# Reshaping a minibinder against a DUF6922 protein

The target is a DUF6922 domain-containing protein from the Parcubacteria group: MAMSKHLKATPSRKIPKELAPLFWSYRTDDLDIEKDRRVITEQTINYGTWAQWQWLARTYGKKMVRDTLSQTPKTAIRPGALTLASLIFDIQ

The starting design is a helical minibinder of 89 residues: MSLEERADRFLERLRRSMRRGRADVRLLRAAARAYDEVAREVRRLLREARREGRDPRERRRILRELREQQEDYAAIGRQLREMAADLER

Computed backbone of the complex, before any changes:
């Protein structure tokens, strides 16, 4: 790919501290917003507050959140969370 | 019509309203109340399941599933109220 070297050197982005409780089974310092988008999206949708969902939408954009959830098995998302996510992120 | 079906109809009305660009605090709160009602019904079923003379392993499974359902419906209600409160600010 013709991507420049400065994109490879871009520092990884860390999870804001206020989201840390969502990632109880992970080492939160090892989570990277760019590399771990699926885990971050799944945990935030499953267990997050409305404010944390708003953070998710600002961070990735509505389209990327929708695409990530569409690629996620429905059994990985709590039924109520999926219902609300379909409303907020226009899934289906 | 079950309580869950009634709650889902409120959510579908909310979805249509949001597609038209019209946030409706009253509809958000009505939907939240409908899902709280479902959660209360699941809690009642949970109390009944605790008193049944079922096989202990099967009873534990049923109790776990009902508790998860109750928590899930309560979470929907809570988040809808949070959305309504945010809109009023």
């Amino acid at each position: 790919m013709a991507m420049s070297k400065h994109l490879k050197a871009t520092p990884s982005r860390k999870i804001p501290k206020e989201l840390a409780p969502l990632f109880w089974s992970y080492r939160t310092d090892d989570l990277d917003i760019e590399k771990d988008r699926r885990v971050i999206t799944e945990q935030t949708i499953n267990y997050g507050t409305w404010a944390q969902w708003q953070w998710l939408a600002r961070t990735y954009g509505k389209k990327m959140v929708r695409d990530t959830l569409s690629q996620t098995p429905k059994t990985a998302i709590r039924p109520g969370a999926l219902t609300l996510a379909s409303l907020i992120f226009d899934i289906q | 019509m079950s309580l869950e079906e009634r709650a889902d109809r409120f959510l579908e009305r909310l979805r249509r309203s949001m597609r038209r660009g019209r946030a409706d605090v009253r509809l958000l709160r009505a939907a939240a109340r409908a899902y709280d009602e479902v959660a209360r019904e699941v809690r009642r079923l949970l109390r009944e399941a605790r008193r049944e003379g079922r096989d202990p392993r099967e009873r534990r499974r049923i109790l776990r599933e009902l508790r998860e359902q109750q928590e899930d419906y309560a979470a929907i209600g809570r988040q809808l109220r949070e959305m309504a409160a945010d809109l009023e600010r």

The site is mostly helical. The target's Trp50, Trp53, Leu84, Leu87 and Ile88 offer a hydrophobic surface, while its Gln54, Arg78 and Ser86 supply polar partners. The binder's third helix runs from target Arg78 and Gly80 across Leu84 to Trp50, and its first helix covers target Leu87. All structures and binding outcomes here come from computation, not measurement.

## 1. Ile76→His

Is the Ile76→His mutant worth synthesizing for tighter binding? No, it is predicted to bind worse than the starting design.

Binder Ile76, on the third helix, rests against target Gly80 and Leu84. With histidine there, the binder cannot be placed reliably. A polar ring probably suits this close, nonpolar contact poorly, and isoleucine stays.

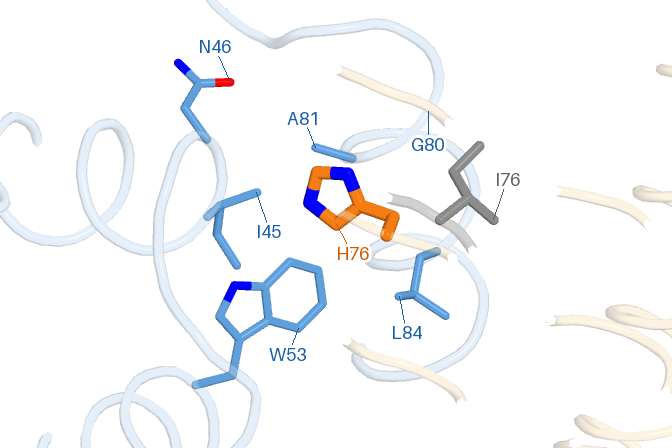
Ile76→His, with the old side chain gray, the new one orange and target residues, including Gly80 and Leu84, blue. Each close-up shows one of several predicted models, with close polar atoms joined by dashes; only those that persist from model to model count as bonds in the text.

## 2. Met18→Phe and Glu71→Asp

Before Met18→Phe and Glu71→Asp go on the order sheet, do they hurt binding? No, the pair is predicted to be essentially neutral.

On the binder's first helix, Met18 touches target Leu87, and phenylalanine also reaches target Ile88. Binder residue 71 only grazes target Arg78 with either acid. The wider hydrophobic contact brings no evident net gain, and neither swap is kept.

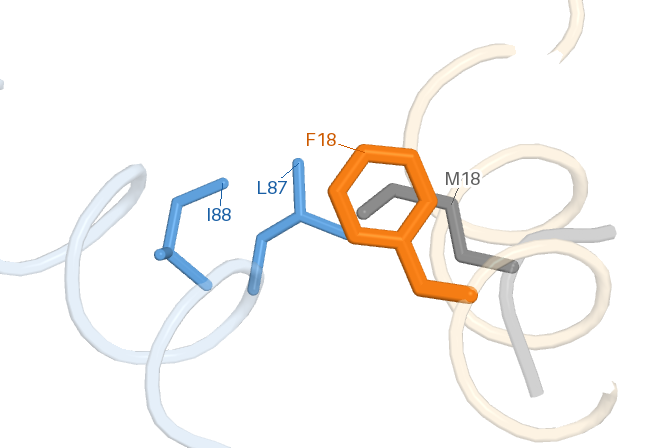
Met18→Phe beside target Leu87 and Ile88.

## 3. Asp86→Glu

Is Asp86→Glu tolerated without loss of affinity? No, predicted affinity falls sharply.

Near the end of the third helix, binder Asp86 lies against target Trp50 and hydrogen-bonds to target Gln54. The mutant has no trustworthy bound structure and is set aside. Glutamate keeps the charge, so its extra methylene may misplace the carboxylate in this particular design.

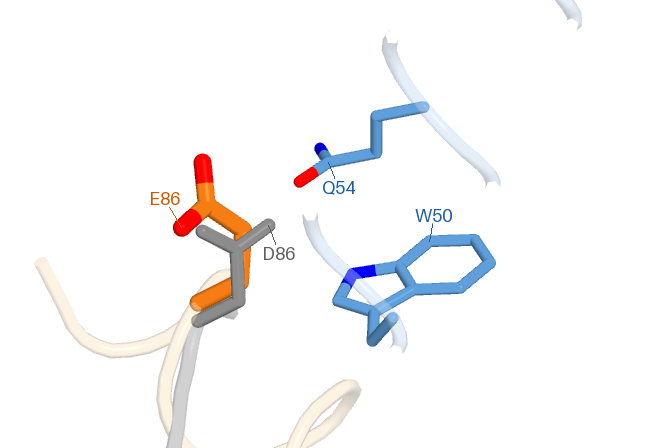
Asp86→Glu beside target Trp50 and Gln54.

## 4. Asp86→Tyr

Suppose Asp86→Tyr is introduced: is binding predicted to drop? Yes, and by a wide margin.

Tyrosine replaces the small acid facing target Trp50 and Gln54 with a bulky, neutral ring, and no convincing complex emerges. Crowding or loss of the hydrogen bond could be responsible. The binder keeps Asp86.

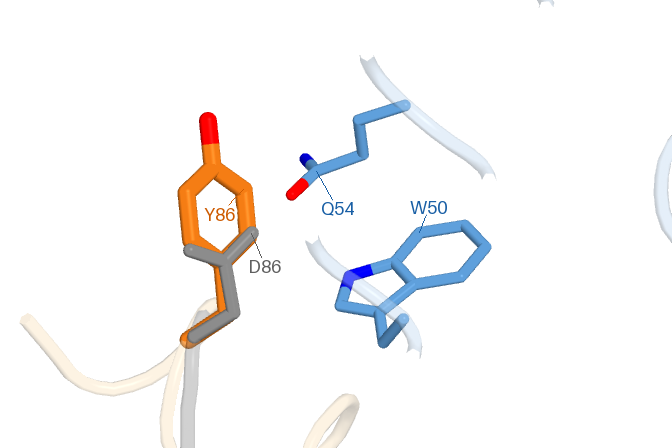
Asp86→Tyr, overlaid on the earlier design's pose, with target Trp50 and Gln54.

## 5. Met83→Asn

Is the Met83→Asn mutant a poorer binder than the best design so far? No, it is modelled as roughly equivalent.

Binder Met83, on the third helix, spans target Trp50 and Ile88. The shorter, polar asparagine retains only Trp50. The binder also sits differently, so the tie does not show that the Ile88 contact is dispensable in the original arrangement. Methionine stays.

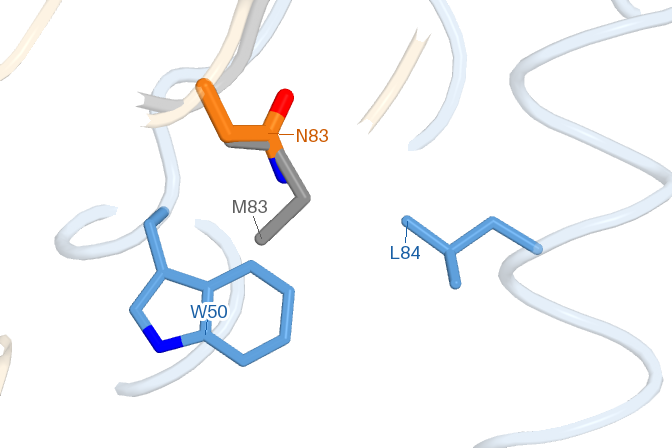
Met83→Asn near target Trp50 and Leu84, with the old binder overlaid on the new pose.

## 6. Ile76→Leu and Met83→His

What consequence do Ile76→Leu and Met83→His have for binding? It is predicted to become much weaker.

The original side chains cover target Gly80 and Leu84, and target Trp50 and Ile88, respectively. Leucine moves the branch point and histidine adds a rigid, polar ring. Either could disturb the packing, but the mutant's placement is uncertain and their effects cannot be separated. Both are dropped.

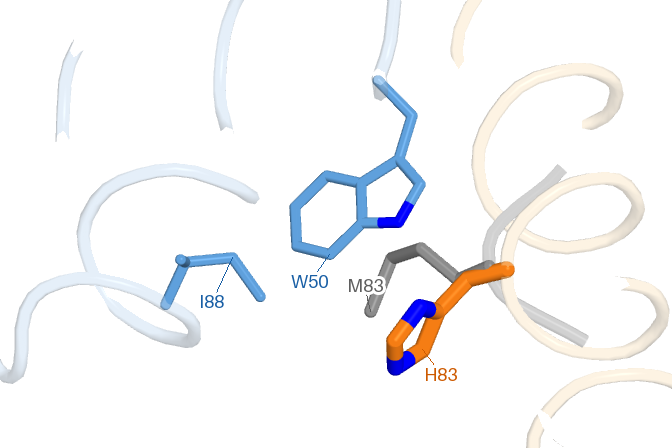
Met83→His, overlaid on the earlier design's pose, with target Trp50 and Ile88.

## 7. Gln79→Val and Glu82→Gln

Is a mutant with Gln79→Val and Glu82→Gln worth making if the goal is tighter binding? Yes, likely so, as predicted binding improves.

Binder Gln79 lies against target Trp53 and Leu84, whereas valine meets Trp50 and Leu84. Binder Gln82 still leans on target Trp50 but, in this structure, lacks glutamate's hydrogen bond to its backbone. Binder Ile76 also picks up target Thr83.

A compact, nonpolar residue plausibly suits the hydrophobic middle of the site, though neither swap is tested alone. Both carry forward.

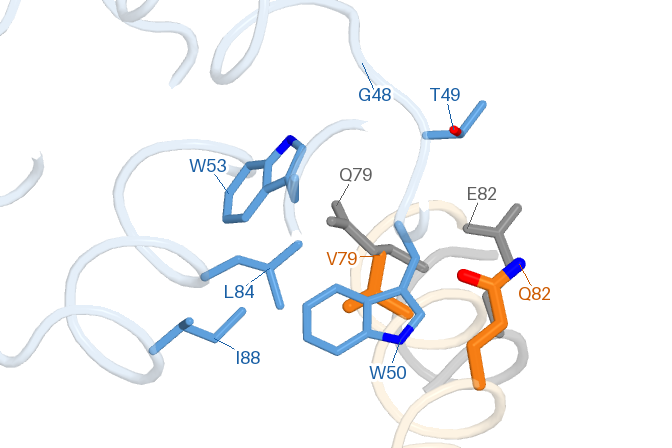
Gln79→Val and Glu82→Gln among target residues including Trp50, Trp53 and Leu84.

## 8. Val79→Tyr

Before Val79→Tyr is ordered, is it expected to hurt binding? Yes, predicted binding suffers badly.

Binder Val79 fits against target Trp50 and Leu84, while the tyrosine mutant finds no dependable docking position. The space probably cannot hold a large aromatic ring, so valine remains.

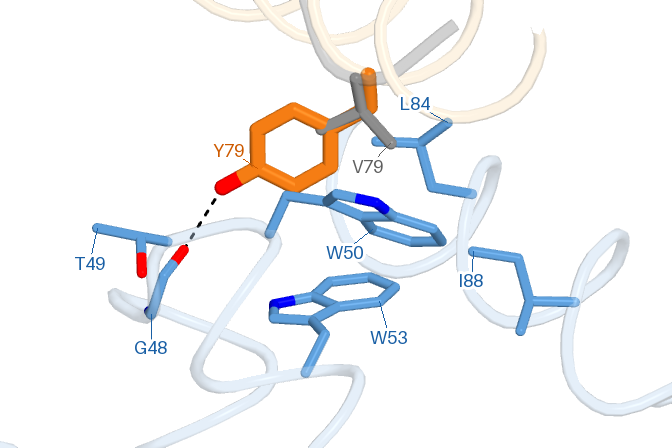
Val79→Tyr with target Trp50, Trp53, Leu84 and their neighbours.

## 9. Arg19→Tyr

Can the binder take Arg19→Tyr without losing affinity? No, the computed loss is large.

Arg19, on the binder's first helix, forms a salt bridge with target Asp90, just beyond the main site. Tyrosine cannot supply that positive charge, which may explain why the bound arrangement becomes uncertain, although the ring's shape could matter too. Arginine stays.

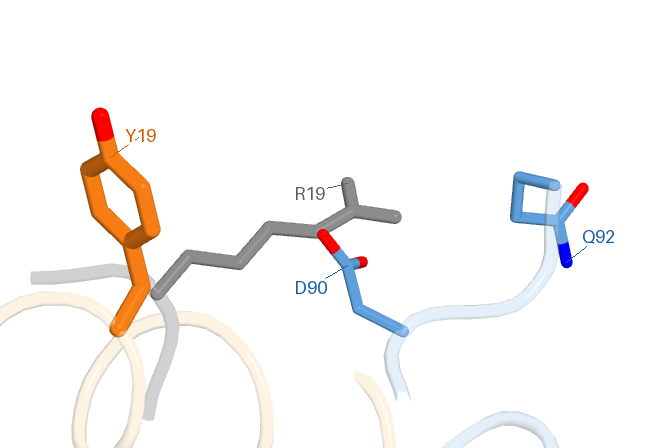
Arg19→Tyr near target Asp90 and Gln92.

## 10. Ala75→His

If Ala75→His is introduced, is binding predicted to drop? No, it is predicted to rise greatly.

Ala75, on the binder's third helix, hardly reaches target Leu84. Histidine hydrogen-bonds to the backbone of target Asn46 and Gly48 and rests against target Tyr47. Its ring nitrogens can donate and accept hydrogen bonds, which probably gives the binder a new anchor where a target helix turns into a loop.

Other contacts adjust. Binder Asp72 trades its salt bridge with target Arg78 for packing and gains a hydrogen bond to the backbone of target Ala81. Binder Gln82 reaches target Thr49, while binder Ile76 leaves target Thr83. Binder Arg19 loses its bridge to target Asp90, so that pairing appears unnecessary here. This mutant becomes the best design so far.

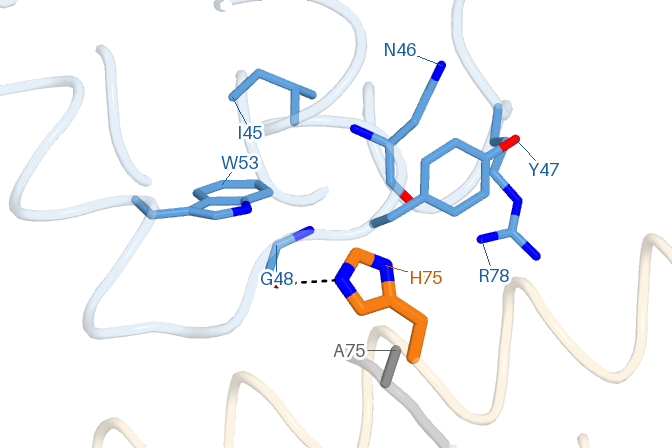
Ala75→His with target residues including Asn46, Tyr47 and Gly48.

## 11. Glu68→Leu

Does Glu68→Leu make a poorer binder than the best design so far? No, the two are predicted to bind about equally.

Binder residue 68 sits on the third helix at the rim of the interface, only brushing target Arg78 as either glutamate or leucine. There seems little to gain or lose, and the swap is not adopted.

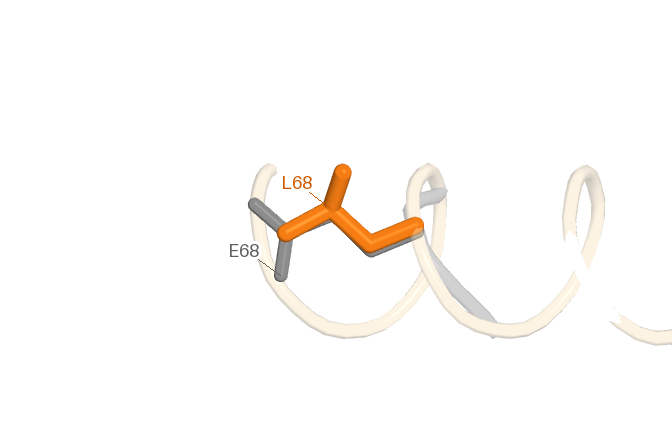
Glu68→Leu, with no target residue near enough to be drawn.

## 12. Leu14→Lys

What does Leu14→Lys do to binding? Modelled binding becomes far weaker.

Leu14, on the binder's first helix, presses against target Leu87, but lysine makes no lasting target contact. The binder shifts, and its Met18, Gln82 and Met83 lose their packing against target Leu87, Trp50 and Ile88, respectively. A charge in this greasy patch apparently unsettles both contacting helices. Leucine stays.

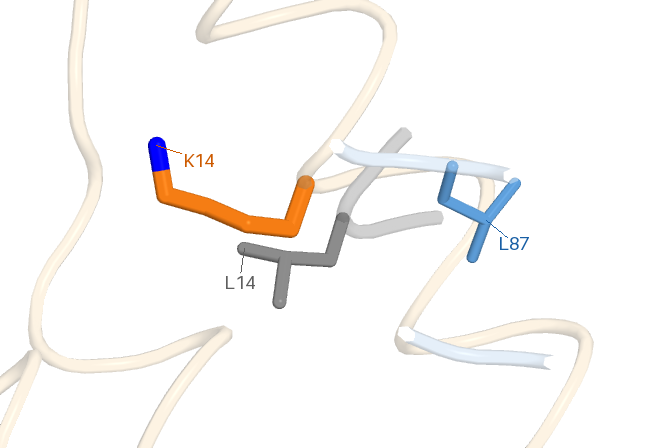
Leu14→Lys beside target Leu87.

## 13. Ile76→Val

Is the Ile76→Val mutant worth synthesizing for a tighter grip? Yes, probably, since it is predicted to bind better.

In the best design so far, binder Ile76 contacts only target Gly80. Valine touches both Gly80 and Leu84. It keeps isoleucine's branching and nonpolar character with one carbon fewer, which may let the helix settle more snugly. The swap carries forward.

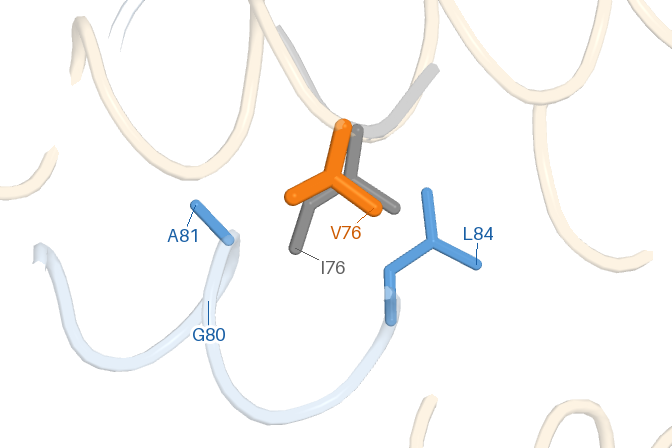
Ile76→Val against target Gly80, Ala81 and Leu84.

## 14. Gln69→Glu and Asp86→Glu

Before Gln69→Glu and Asp86→Glu join the order, do they harm binding? No, computed binding is essentially unchanged.

Binder residue 69 has no stable target contact in either form. Binder Asp86 now hydrogen-bonds to target Trp50 and Gln54, and glutamate preserves those bonds while losing the packing against Trp50.

Asp86→Glu alone is very costly in mutant 3, so its effect appears to depend on context. The swaps adopted since then may steady the interface, but a contribution from Gln69→Glu cannot be excluded. Neither swap is kept.

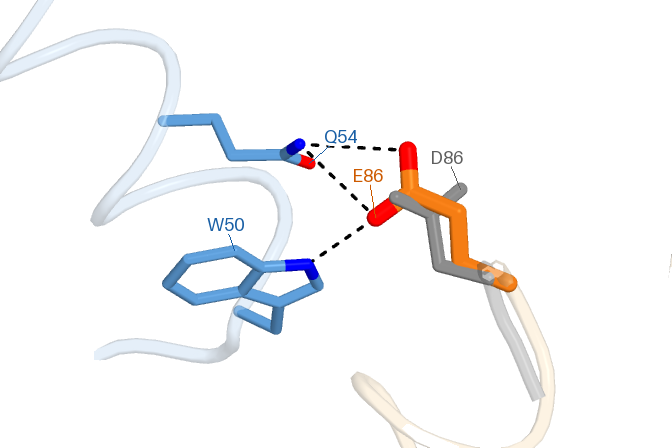
Asp86→Glu with target Trp50 and Gln54.

## 15. Leu45→Glu

Is Leu45→Glu tolerated without loss of affinity? Yes, predicted affinity stays about level.

Binder Leu45 is on the second helix, and neither it nor glutamate engages the target consistently. That probably explains why the added charge matters so little. The design keeps leucine.

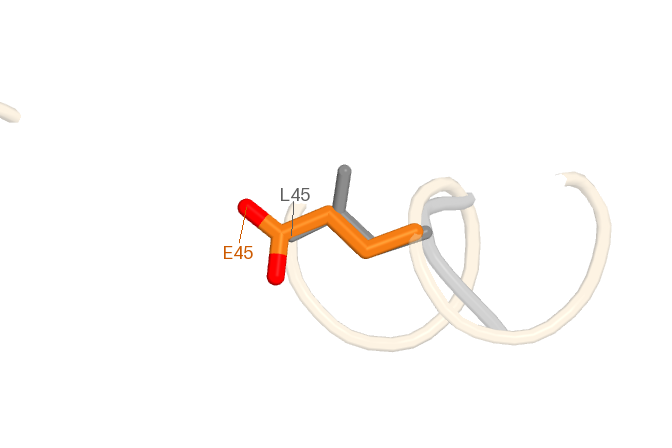
Leu45→Glu, with no target residue close enough to appear.

## 16. His75→Trp

Assume His75→Trp is introduced: is binding predicted to drop? Yes, steeply.

Tryptophan gives up histidine's hydrogen bonds to the backbone of target Asn46 and Gly48 and its contact with Tyr47. It lies instead against target Trp53, Gly80, Ala81 and Leu84. Binder Arg15 goes from hydrogen-bonding with target Ser86 to simply touching it. The salt bridge to target Arg78 passes from binder Glu71 to Asp72, replacing Asp72's packing there, and binder Arg19 pairs again with target Asp90.

The added hydrophobic contact apparently cannot make up for the lost hydrogen bonds. Histidine stays.

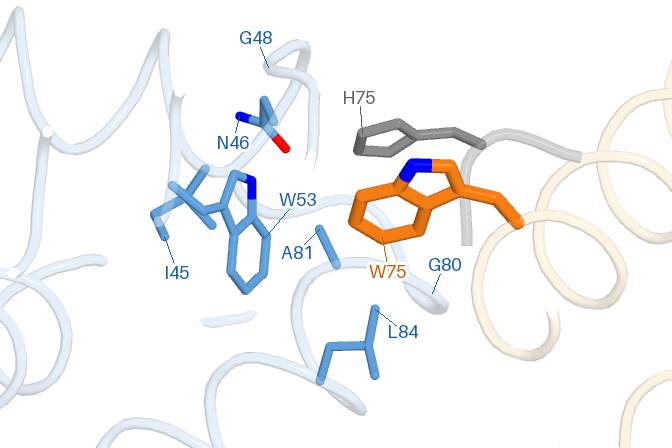
His75→Trp among target residues including Asn46, Gly48, Trp53 and Leu84.

## What this target wants from a binder

The best design overall is mutant 13, which carries Ala75→His, Ile76→Val, Gln79→Val and Glu82→Gln. Its interface is modelled with confidence, and it is predicted to bind far better than the start.

Its sequence is: MSLEERADRFLERLRRSMRRGRADVRLLRAAARAYDEVAREVRRLLREARREGRDPRERRRILRELREQQEDYAHVGRVLRQMAADLER

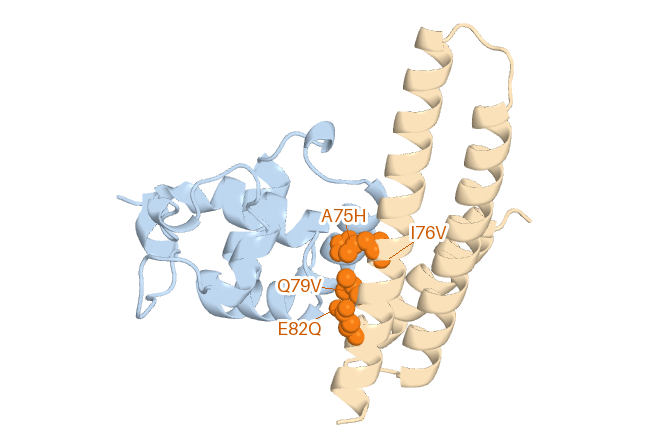
The final complex, with the target pale blue, the binder pale orange and side chains that differ from the start as orange spheres.

The predictions favor compact, nonpolar side chains in the middle of the binder's third helix. Val76 and Val79 sit around target Leu84 alongside binder Leu80, while binder Met83 covers target Trp50 and Ile88. The benefit of Val76 is seen on its own, but that of Val79 only together with Gln82.

Around this centre, they favor well-placed polar groups, above all binder His75 against the backbone of target Asn46 and Gly48. At one end, binder Asp72 hydrogen-bonds to the backbone of target Gly80 and Ala81, and binder Glu71 pairs with target Arg78. At the other, binder Asp86 bonds to target Trp50 and Gln54, and in the final model binder Gln82 bonds to Trp50's backbone.

On the first helix, they favor keeping hydrophobic Leu14 and Met18 over target Leu87, with binder Leu11 on target Thr83 and binder Arg15 bonded to target Ser86.

The predictions argue against lysine at binder position 14, histidine at 76, tryptophan at 75 and tyrosine at 19, 79 or 86. Glutamate at 86 is a risk that depends on the rest of the design, and the swaps tried at the outlying positions 45, 68 and 69 show no predicted gain.